A binder for this site on a probable nicotinate-nucleotide adenylyltransferase from Bacillales must cover helices, strands and loops where nonpolar side chains lie among charged groups and exposed backbone. The chemical problem is to bury the nonpolar surface without leaving polar atoms short of partners. The binder here is a nanobody, and both chains are numbered sequentially, without an antibody numbering scheme.

Target sequence: MKRVGLMGGTFDPIHIGHLLAAETAREQCGLDEVWFIPSRTPPLKSGAPSASGEDRLEMVRLAIAGQPAFKALDLELRRPGISYSIDTVHELSARCPGCSFAYIIGGDRVNDLPRWHRIDELAASVAFIGVARPGHPVDIGSLPESLRGRVRIIPMPQLDISSSAIRALRREGRSVRYLVPDGVHDFIVRKGLYGS

Starting nanobody: QVQLQESGGGLVQAGGSLRLSCAAAGRTSSILYMGWFRQAPGKEREFVGTMFFRSGTTYYADSVKGRFIISRDNAKNTVYLQMNSLKPEDTAVYYCAAKVNTGVFFEFELYWGQGTQVTVSS

Folding the sequences together gives this model.
Amino acid sequence: MKRVGLMGGTFDPIHIGHLLAAETAREQCGLDEVWFIPSRTPPLKSGAPSASGEDRLEMVRLAIAGQPAFKALDLELRRPGISYSIDTVHELSARCPGCSFAYIIGGDRVNDLPRWHRIDELAASVAFIGVARPGHPVDIGSLPESLRGRVRIIPMPQLDISSSAIRALRREGRSVRYLVPDGVHDFIVRKGLYGS
Amino acid sequence: QVQLQESGGGLVQAGGSLRLSCAAAGRTSSILYMGWFRQAPGKEREFVGTMFFRSGTTYYADSVKGRFIISRDNAKNTVYLQMNSLKPEDTAVYYCAAKVNTGVFFEFELYWGQGTQVTVSS
């Protein structure tokens, strides 16, 4: 079975923190590949993403170009409306029977798992990898029993990088170089993203 | 362990129908989904359709959507593939597959049947 990590998110934009989380999970959990899946509509956030789905997907492709184990998929962007993780897993499982899937999520999102659409069915079908900073403990014990055996927490280096901070820097006319890969930086500047 | 046994293959004229069945035996309580794949001579095995056991949700390849229907017996670990409006391009060996959750973190198993030949003559 091919072991595949799923990295969901808005990626508005993708940044070094996303790449480090994915690479840490790939290495520490023995993943063969990591698939980045930009969302059309953020499920728990207010407002639409600032960059278009097409631009966010292109930035993901630029960000991962140097890592052959990383792939970008457009399946959630092709769907109308909100994509739930269960729908994504069902489609991917059908298309890749030889694949086993694990979602890679921030450790701060692990306690949100019980609110995911059809989480009991999803947890039977995939594993979850929570990437957490050492000073930010994750309380797995508060999760339902059906989730506890499906979640593994791994440490990652502490980075204080967020897409919202990057967007704020752009609005202020400040550099975002080295918060994102060079290809993403150049794309943001060329397209005039986030600056207006 | 899960054992899969396909049946129902054969020769059919273009435009005709066939119904395949796949029975699962053994440790079937952990089956996540059962599905159908096919392999034409000289080609790789390709996805046909899948049914997830908990929800009954089905997924189909674009090439068969609207023509093929997966169903399940309510009380049994048997899935069916109703193949309608068959075309010569549907000629292949059809394989049943079952995916099983082992209960160990990030550990799943995939089981295959032996396959059944479907031949669609023009």

Each round makes one swap in the template, the best design so far, and is compared with it. All structures, and all verdicts on whether binding rises, falls or holds, are computed rather than measured.

## Round 1: position 52

The predicted binding outcome for p.Phe52Ser in CDR2 is a wash, so the template stays. The phenyl ring rests against the target's helical His90, whereas serine hydrogen-bonds to the target's Glu121. Binder Tyr33 gains contact with target His90 and Ser125, while binder Arg54 loses its hydrogen bond to the target's Asp120 backbone. The new interactions may offset the lost ones.

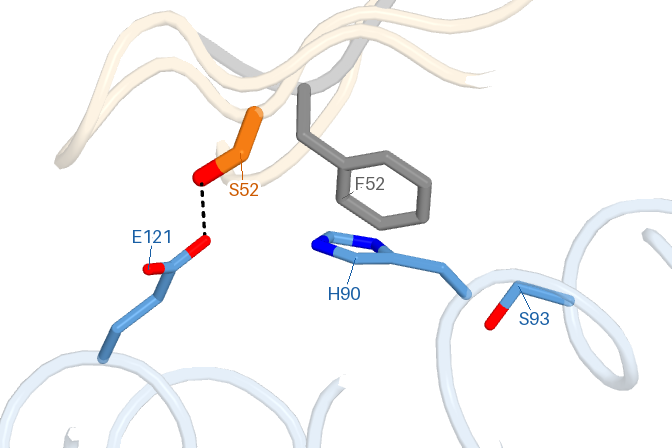
The p.Phe52Ser swap near target His90 and Glu121, with the old side chain gray, the new one orange and target residues blue. Throughout, dashed lines are the polar contacts of just the one model drawn; the text counts only contacts that most of the models share.

## Round 2: position 55

With p.Ser55Phe introduced in CDR2, predicted affinity holds steady, and the swap is not kept. Serine hydrogen-bonds to target Arg118 and Glu121; phenylalanine only leans against Glu121, and binder Arg54 again loses its backbone bond. Exposed hydrogen bonds compete with water, which may make them cheap to give up.

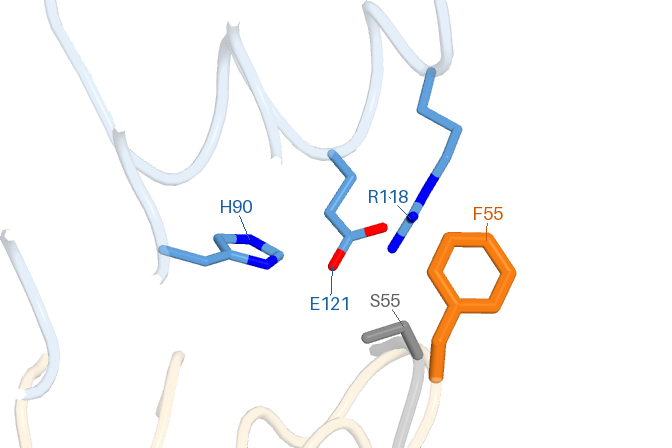
The p.Ser55Phe swap beside target Arg118 and Glu121.

## Round 3: position 59

Under the CDR2 variant p.Tyr59Asn, interaction with the target is predicted to be favored, and this becomes the template. Tyrosine lies against target His90 and Glu91, while asparagine only grazes His90. Binder Arg54 also loses its bond to the target's Asp120 backbone. These lost contacts do not explain the gain.

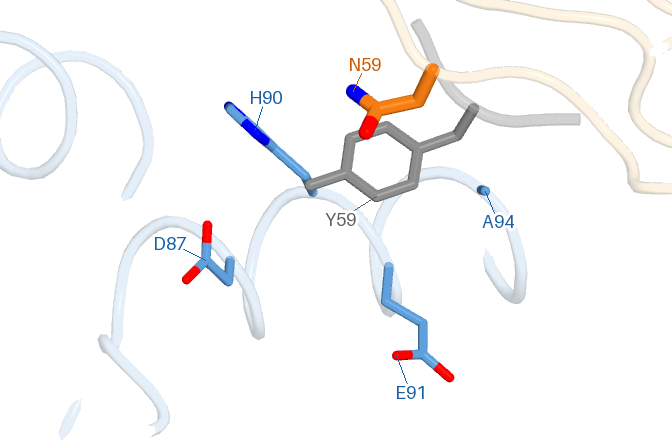
The p.Tyr59Asn swap near target His90 and Glu91.

## Round 4: position 110

The computed outcome for p.Leu110Tyr in CDR3 is a large loss, and leucine stays. Leucine meets Pro97 in a target loop, a pairing of nonpolar side chains. With tyrosine, the complex cannot be modelled reliably, so crowding by the larger ring is only a conjecture.

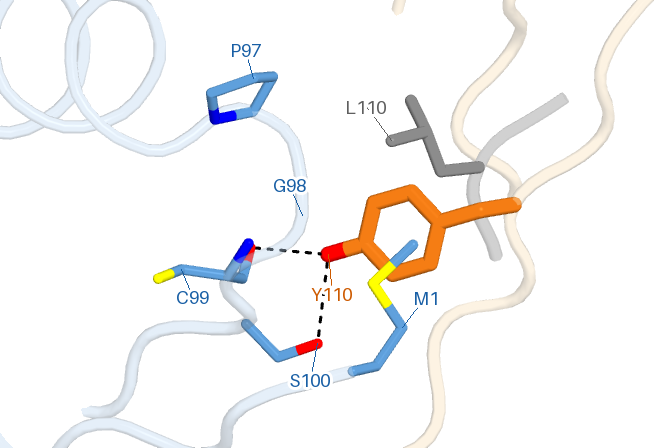
The p.Leu110Tyr swap near target Pro97.

## Round 5: position 105

With p.Phe105Trp introduced in CDR3, predicted affinity rises sharply, and the swap joins Asn59 in the template. Phenylalanine contacts target Ala127, Arg150, Val151 and Arg152. Tryptophan keeps these, reaches Cys29 and Ile129, and hydrogen-bonds to the backbone of Phe128 and Arg150.

Indole offers a broader face and an NH donor, which plausibly suit strands presenting both nonpolar surface and backbone partners. The gain comes despite the loss of binder Asn101's hydrogen bond to target Arg150.

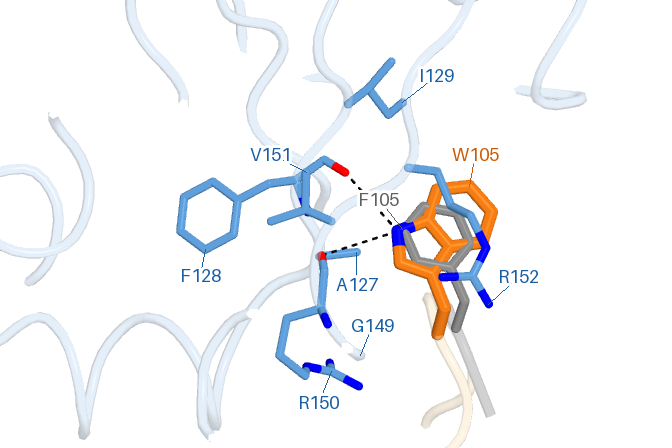
The p.Phe105Trp swap among target Ala127, Phe128, Ile129 and Arg150.

## Round 6: position 50

Under p.Thr50Ile in CDR2, binding is predicted to be disfavored, so the template stands. Threonine has no lasting contact with the target; isoleucine reaches Ser93 and Ala94 on a target helix. Binder Lys99, however, loses a hydrogen bond to the target's Pro97 backbone, suggesting that the added bulk shifts the fit nearby.

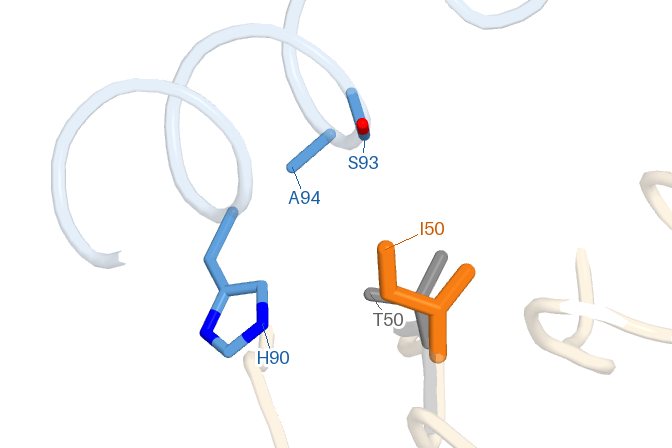
The p.Thr50Ile swap facing target Ser93 and Ala94.

## Round 7: position 101

Against the template, the predicted outcome for p.Asn101Gln in CDR3 is a large loss, and the swap is dropped. Asparagine hydrogen-bonds to the backbone of target Ala124. Glutamine merely brushes Ala124 and Arg150, although binder Val104 gains contact with target Gly149. The extra methylene probably carries the amide out of bonding position.

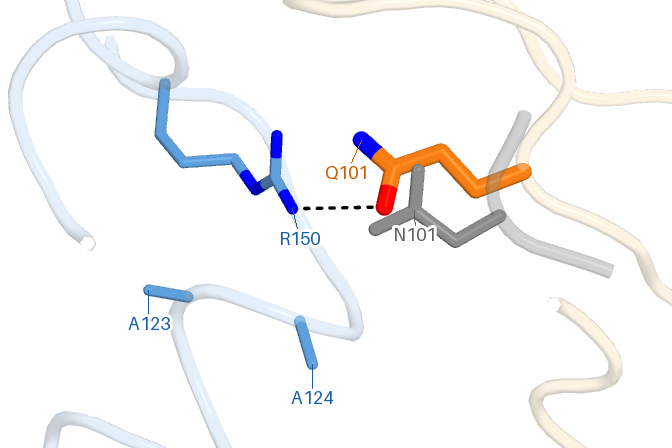
The p.Asn101Gln swap near target Ala124 and Arg150.

## Round 8: position 106

With p.Phe106Leu introduced in CDR3, predicted affinity rises, and the template now carries Asn59, Trp105 and Leu106. Both side chains contact the target's strand residues Arg3, Ser100, Phe101, Ala102 and Ala127. The swap gives up contact with target Leu31 and a hydrogen bond from the binder's backbone to Arg3. A smaller, more flexible group may fit more comfortably, though the contacts alone do not account for the gain.

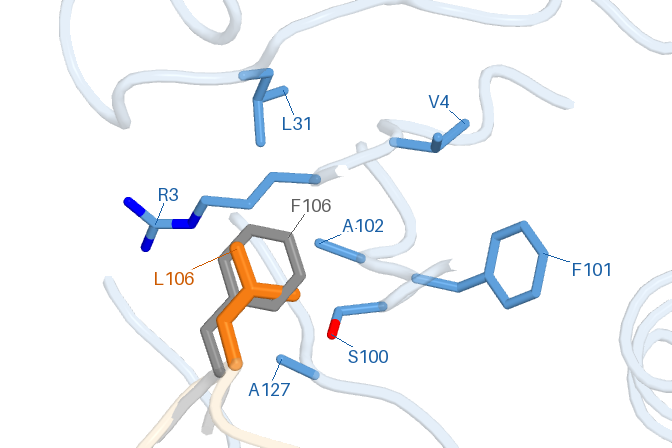
The p.Phe106Leu swap among target Arg3, Leu31, Phe101 and Ala102.

## Round 9: position 105

Under p.Trp105Leu, binding is predicted to be strongly disfavored, and tryptophan stays. Leucine retains only target Ala127 and Arg150, without tryptophan's hydrogen bonds. Elsewhere, binder Lys99 and Asn101 lose bonds to the target backbone, while binder Leu106 gains one to target Ser100, and binder Glu107 and Phe108 replace Lys99 against target Met1. Shrinking this side chain appears to reseat much of CDR3.

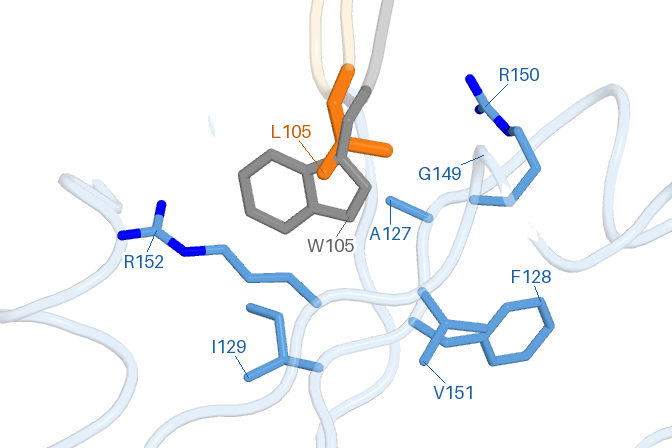
The p.Trp105Leu swap near target Ala127, Ile129 and Arg150.

## Round 10: position 105

The computed outcome for p.Trp105Phe is a large loss, leaving the template unchanged. The restored phenyl ring touches target Ala127, Ile129, Arg150 and Arg152 but misses Cys29, Val151 and the backbone hydrogen bonds. Binder Asn101 regains its bond to target Arg150, and binder Leu106 loses touch with target Ala127. Aromaticity alone seems insufficient; these swaps cannot separate the indole's size from its hydrogen bonding.

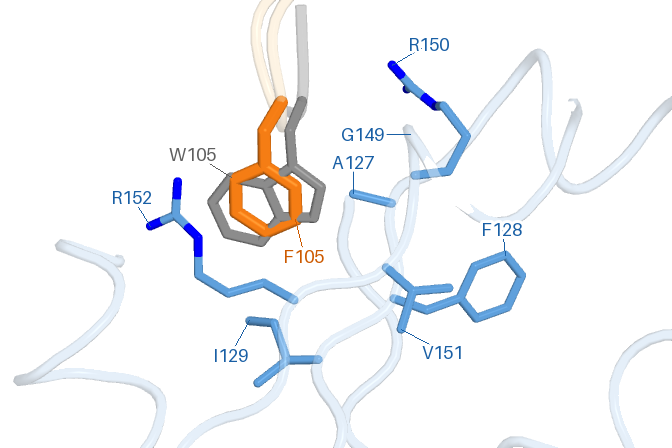
The p.Trp105Phe swap near target Ala127, Phe128, Ile129 and Arg152.

## Round 11: position 52

With p.Phe52Leu introduced, predicted affinity falls steeply, so phenylalanine remains. Leucine keeps the contact with target His90 and adds Ile86 and Glu121, while binder Thr50 gains a hydrogen bond to His90. Binder Lys99, however, loses target Met1 and its bond to the Pro97 backbone. A branched chain may shift the binder in a way that the flat ring and the small serine do not.

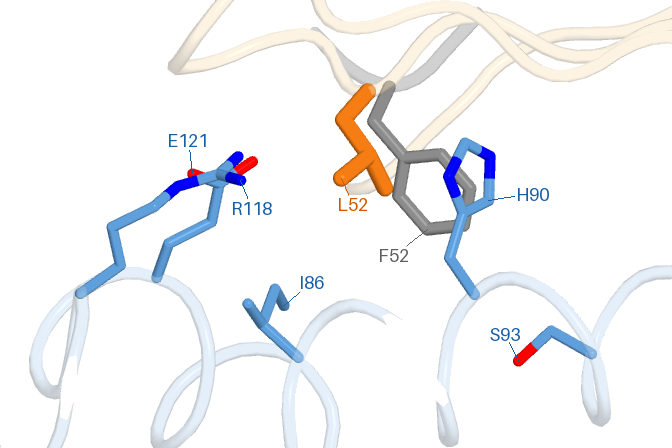
The p.Phe52Leu swap among target Ile86, His90 and Glu121.

## Round 12: position 106

Under p.Leu106Tyr, interaction is predicted to be strongly disfavored, and the swap is discarded. Leucine nestles against the target's strands, but tyrosine yields no trustworthy model of the complex. Since leucine also outperforms phenylalanine, the space may be tight for a ring and worse for one bearing a hydroxyl.

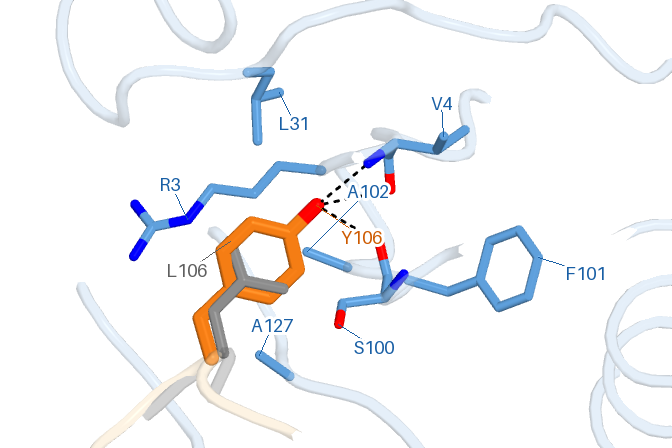
The p.Leu106Tyr swap near target Arg3, Phe101, Ala102 and Ala127.

## Round 13: position 110

The predicted outcome for p.Leu110Trp is a large loss, and the template holds. Leucine's contact with target Pro97 gives way to a complex too uncertain to interpret. Taken with tyrosine, this suggests little room for large aromatics here.

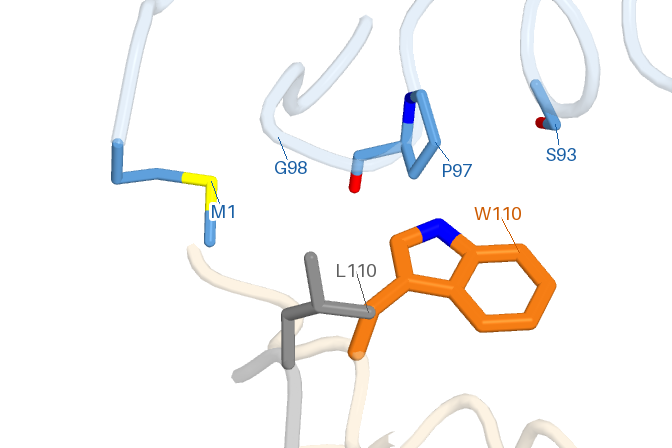
The p.Leu110Trp swap near target Met1 and Pro97.

## Round 14: position 52

With p.Phe52Arg introduced, predicted affinity drops sharply, and the swap is not kept. Arginine preserves the contact with target His90, forms a salt bridge with Glu121 and hydrogen-bonds to Ser125. Yet binder Arg54 loses target Asp120 and Glu121, and binder Lys99 loses target Met1. As with leucine, the new contacts may come at the price of displacing others.

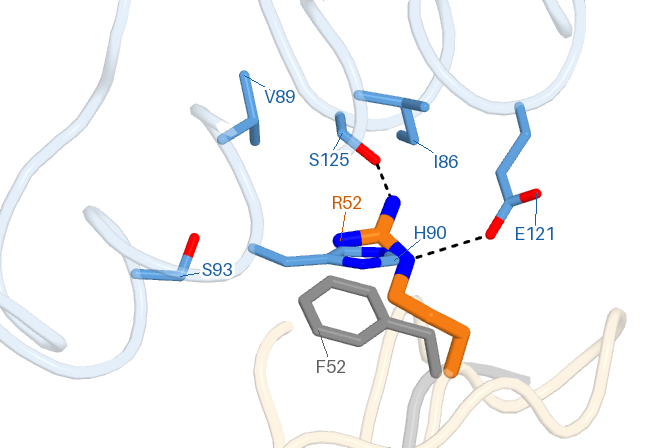
The p.Phe52Arg swap among target His90, Glu121 and Ser125.

## Round 15: position 32

Under p.Leu32Gly in CDR1, binding is predicted to be strongly disfavored, so leucine is retained. Leucine covers the target's helical Ala124, whereas glycine makes no persistent contact. The swap probably uncovers nonpolar surface and may also loosen the loop.

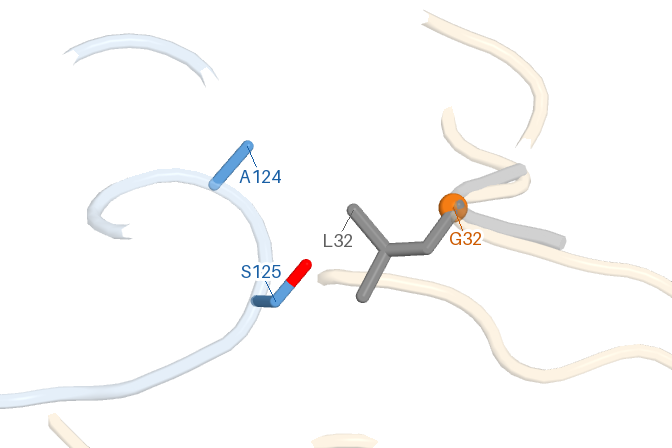
The p.Leu32Gly swap beside target Ala124 and Ser125.

## Round 16: position 99

The computed outcome for p.Lys99Ser in CDR3 is a large loss, and lysine stays. Lysine lies along target Met1 and hydrogen-bonds to the backbone of Pro97 and Cys99. Serine keeps none of this, and binder Trp105 loses target Val151. It is presumably too short to reach the carbonyls available to lysine's amino group.

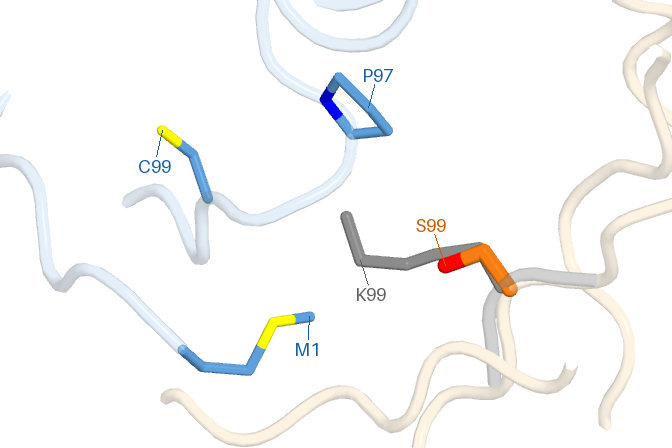
The p.Lys99Ser swap facing target Met1, Pro97 and Cys99.

## Round 17: position 54

With p.Arg54Leu introduced in CDR2, predicted affinity holds steady, and the template is unchanged. Arginine rests against target Asp120 and Glu121 without a salt bridge; leucine keeps only Glu121. The positive charge seems to contribute little despite these acidic neighbors.

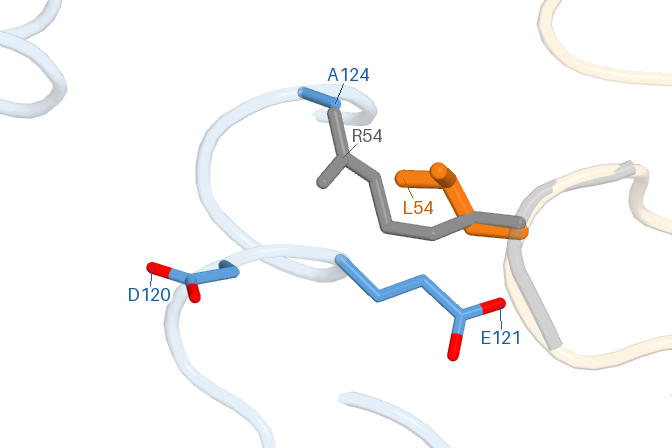
The p.Arg54Leu swap beside target Asp120 and Glu121.

## Round 18: position 32

Under p.Leu32Pro, interaction is predicted to be strongly disfavored, and the swap is set aside. Proline only skims target Ala124 and Ser125. Binder Lys99 gains contact with target Pro97, while binder Arg54 loses target Asp120. Like glycine, proline probably lacks the reach to cover Ala124, and it may distort CDR1.

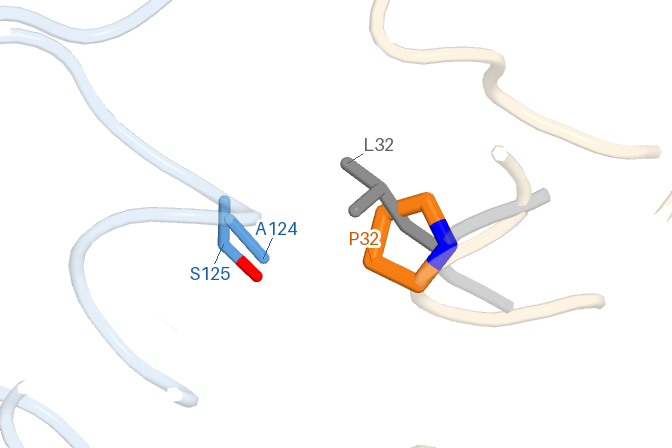
The p.Leu32Pro swap beside target Ala124 and Ser125.

## What the target favors

The best design combines p.Tyr59Asn, p.Phe105Trp and p.Phe106Leu. It is predicted to bind far better than the starting nanobody, and its interface is modelled with confidence.

Final sequence: QVQLQESGGGLVQAGGSLRLSCAAAGRTSSILYMGWFRQAPGKEREFVGTMFFRSGTTNYADSVKGRFIISRDNAKNTVYLQMNSLKPEDTAVYYCAAKVNTGVWLEFELYWGQGTQVTVSS

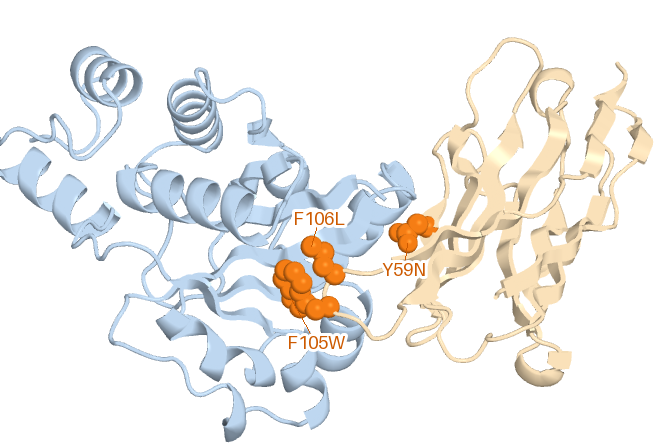
The final complex, with the target pale blue, the binder pale orange and the side chains that differ from the start as orange spheres.

The predictions place much of the interface in the binder's CDR3. They favor tryptophan at 105 for its broad face and backbone hydrogen bonds, and a medium-sized aliphatic leucine at 106 and 110. Lys99 and Asn101 appear to supply polar groups of just the length needed to reach the target's backbone. In CDR1, position 32 seems to need a nonpolar side chain long enough to cover target Ala124.

In CDR2, the predictions prefer asparagine to tyrosine at 59 and threonine to isoleucine at 50, and tolerate the swaps tried at 54 and 55. Position 52 suits phenylalanine, with serine comparable in the starting design, but not leucine or arginine. The predictions argue against aromatics at 106 and 110, against smaller residues at 32, 99 and 105, against a longer amide at 101, and against new contacts that cost the binder its hold elsewhere.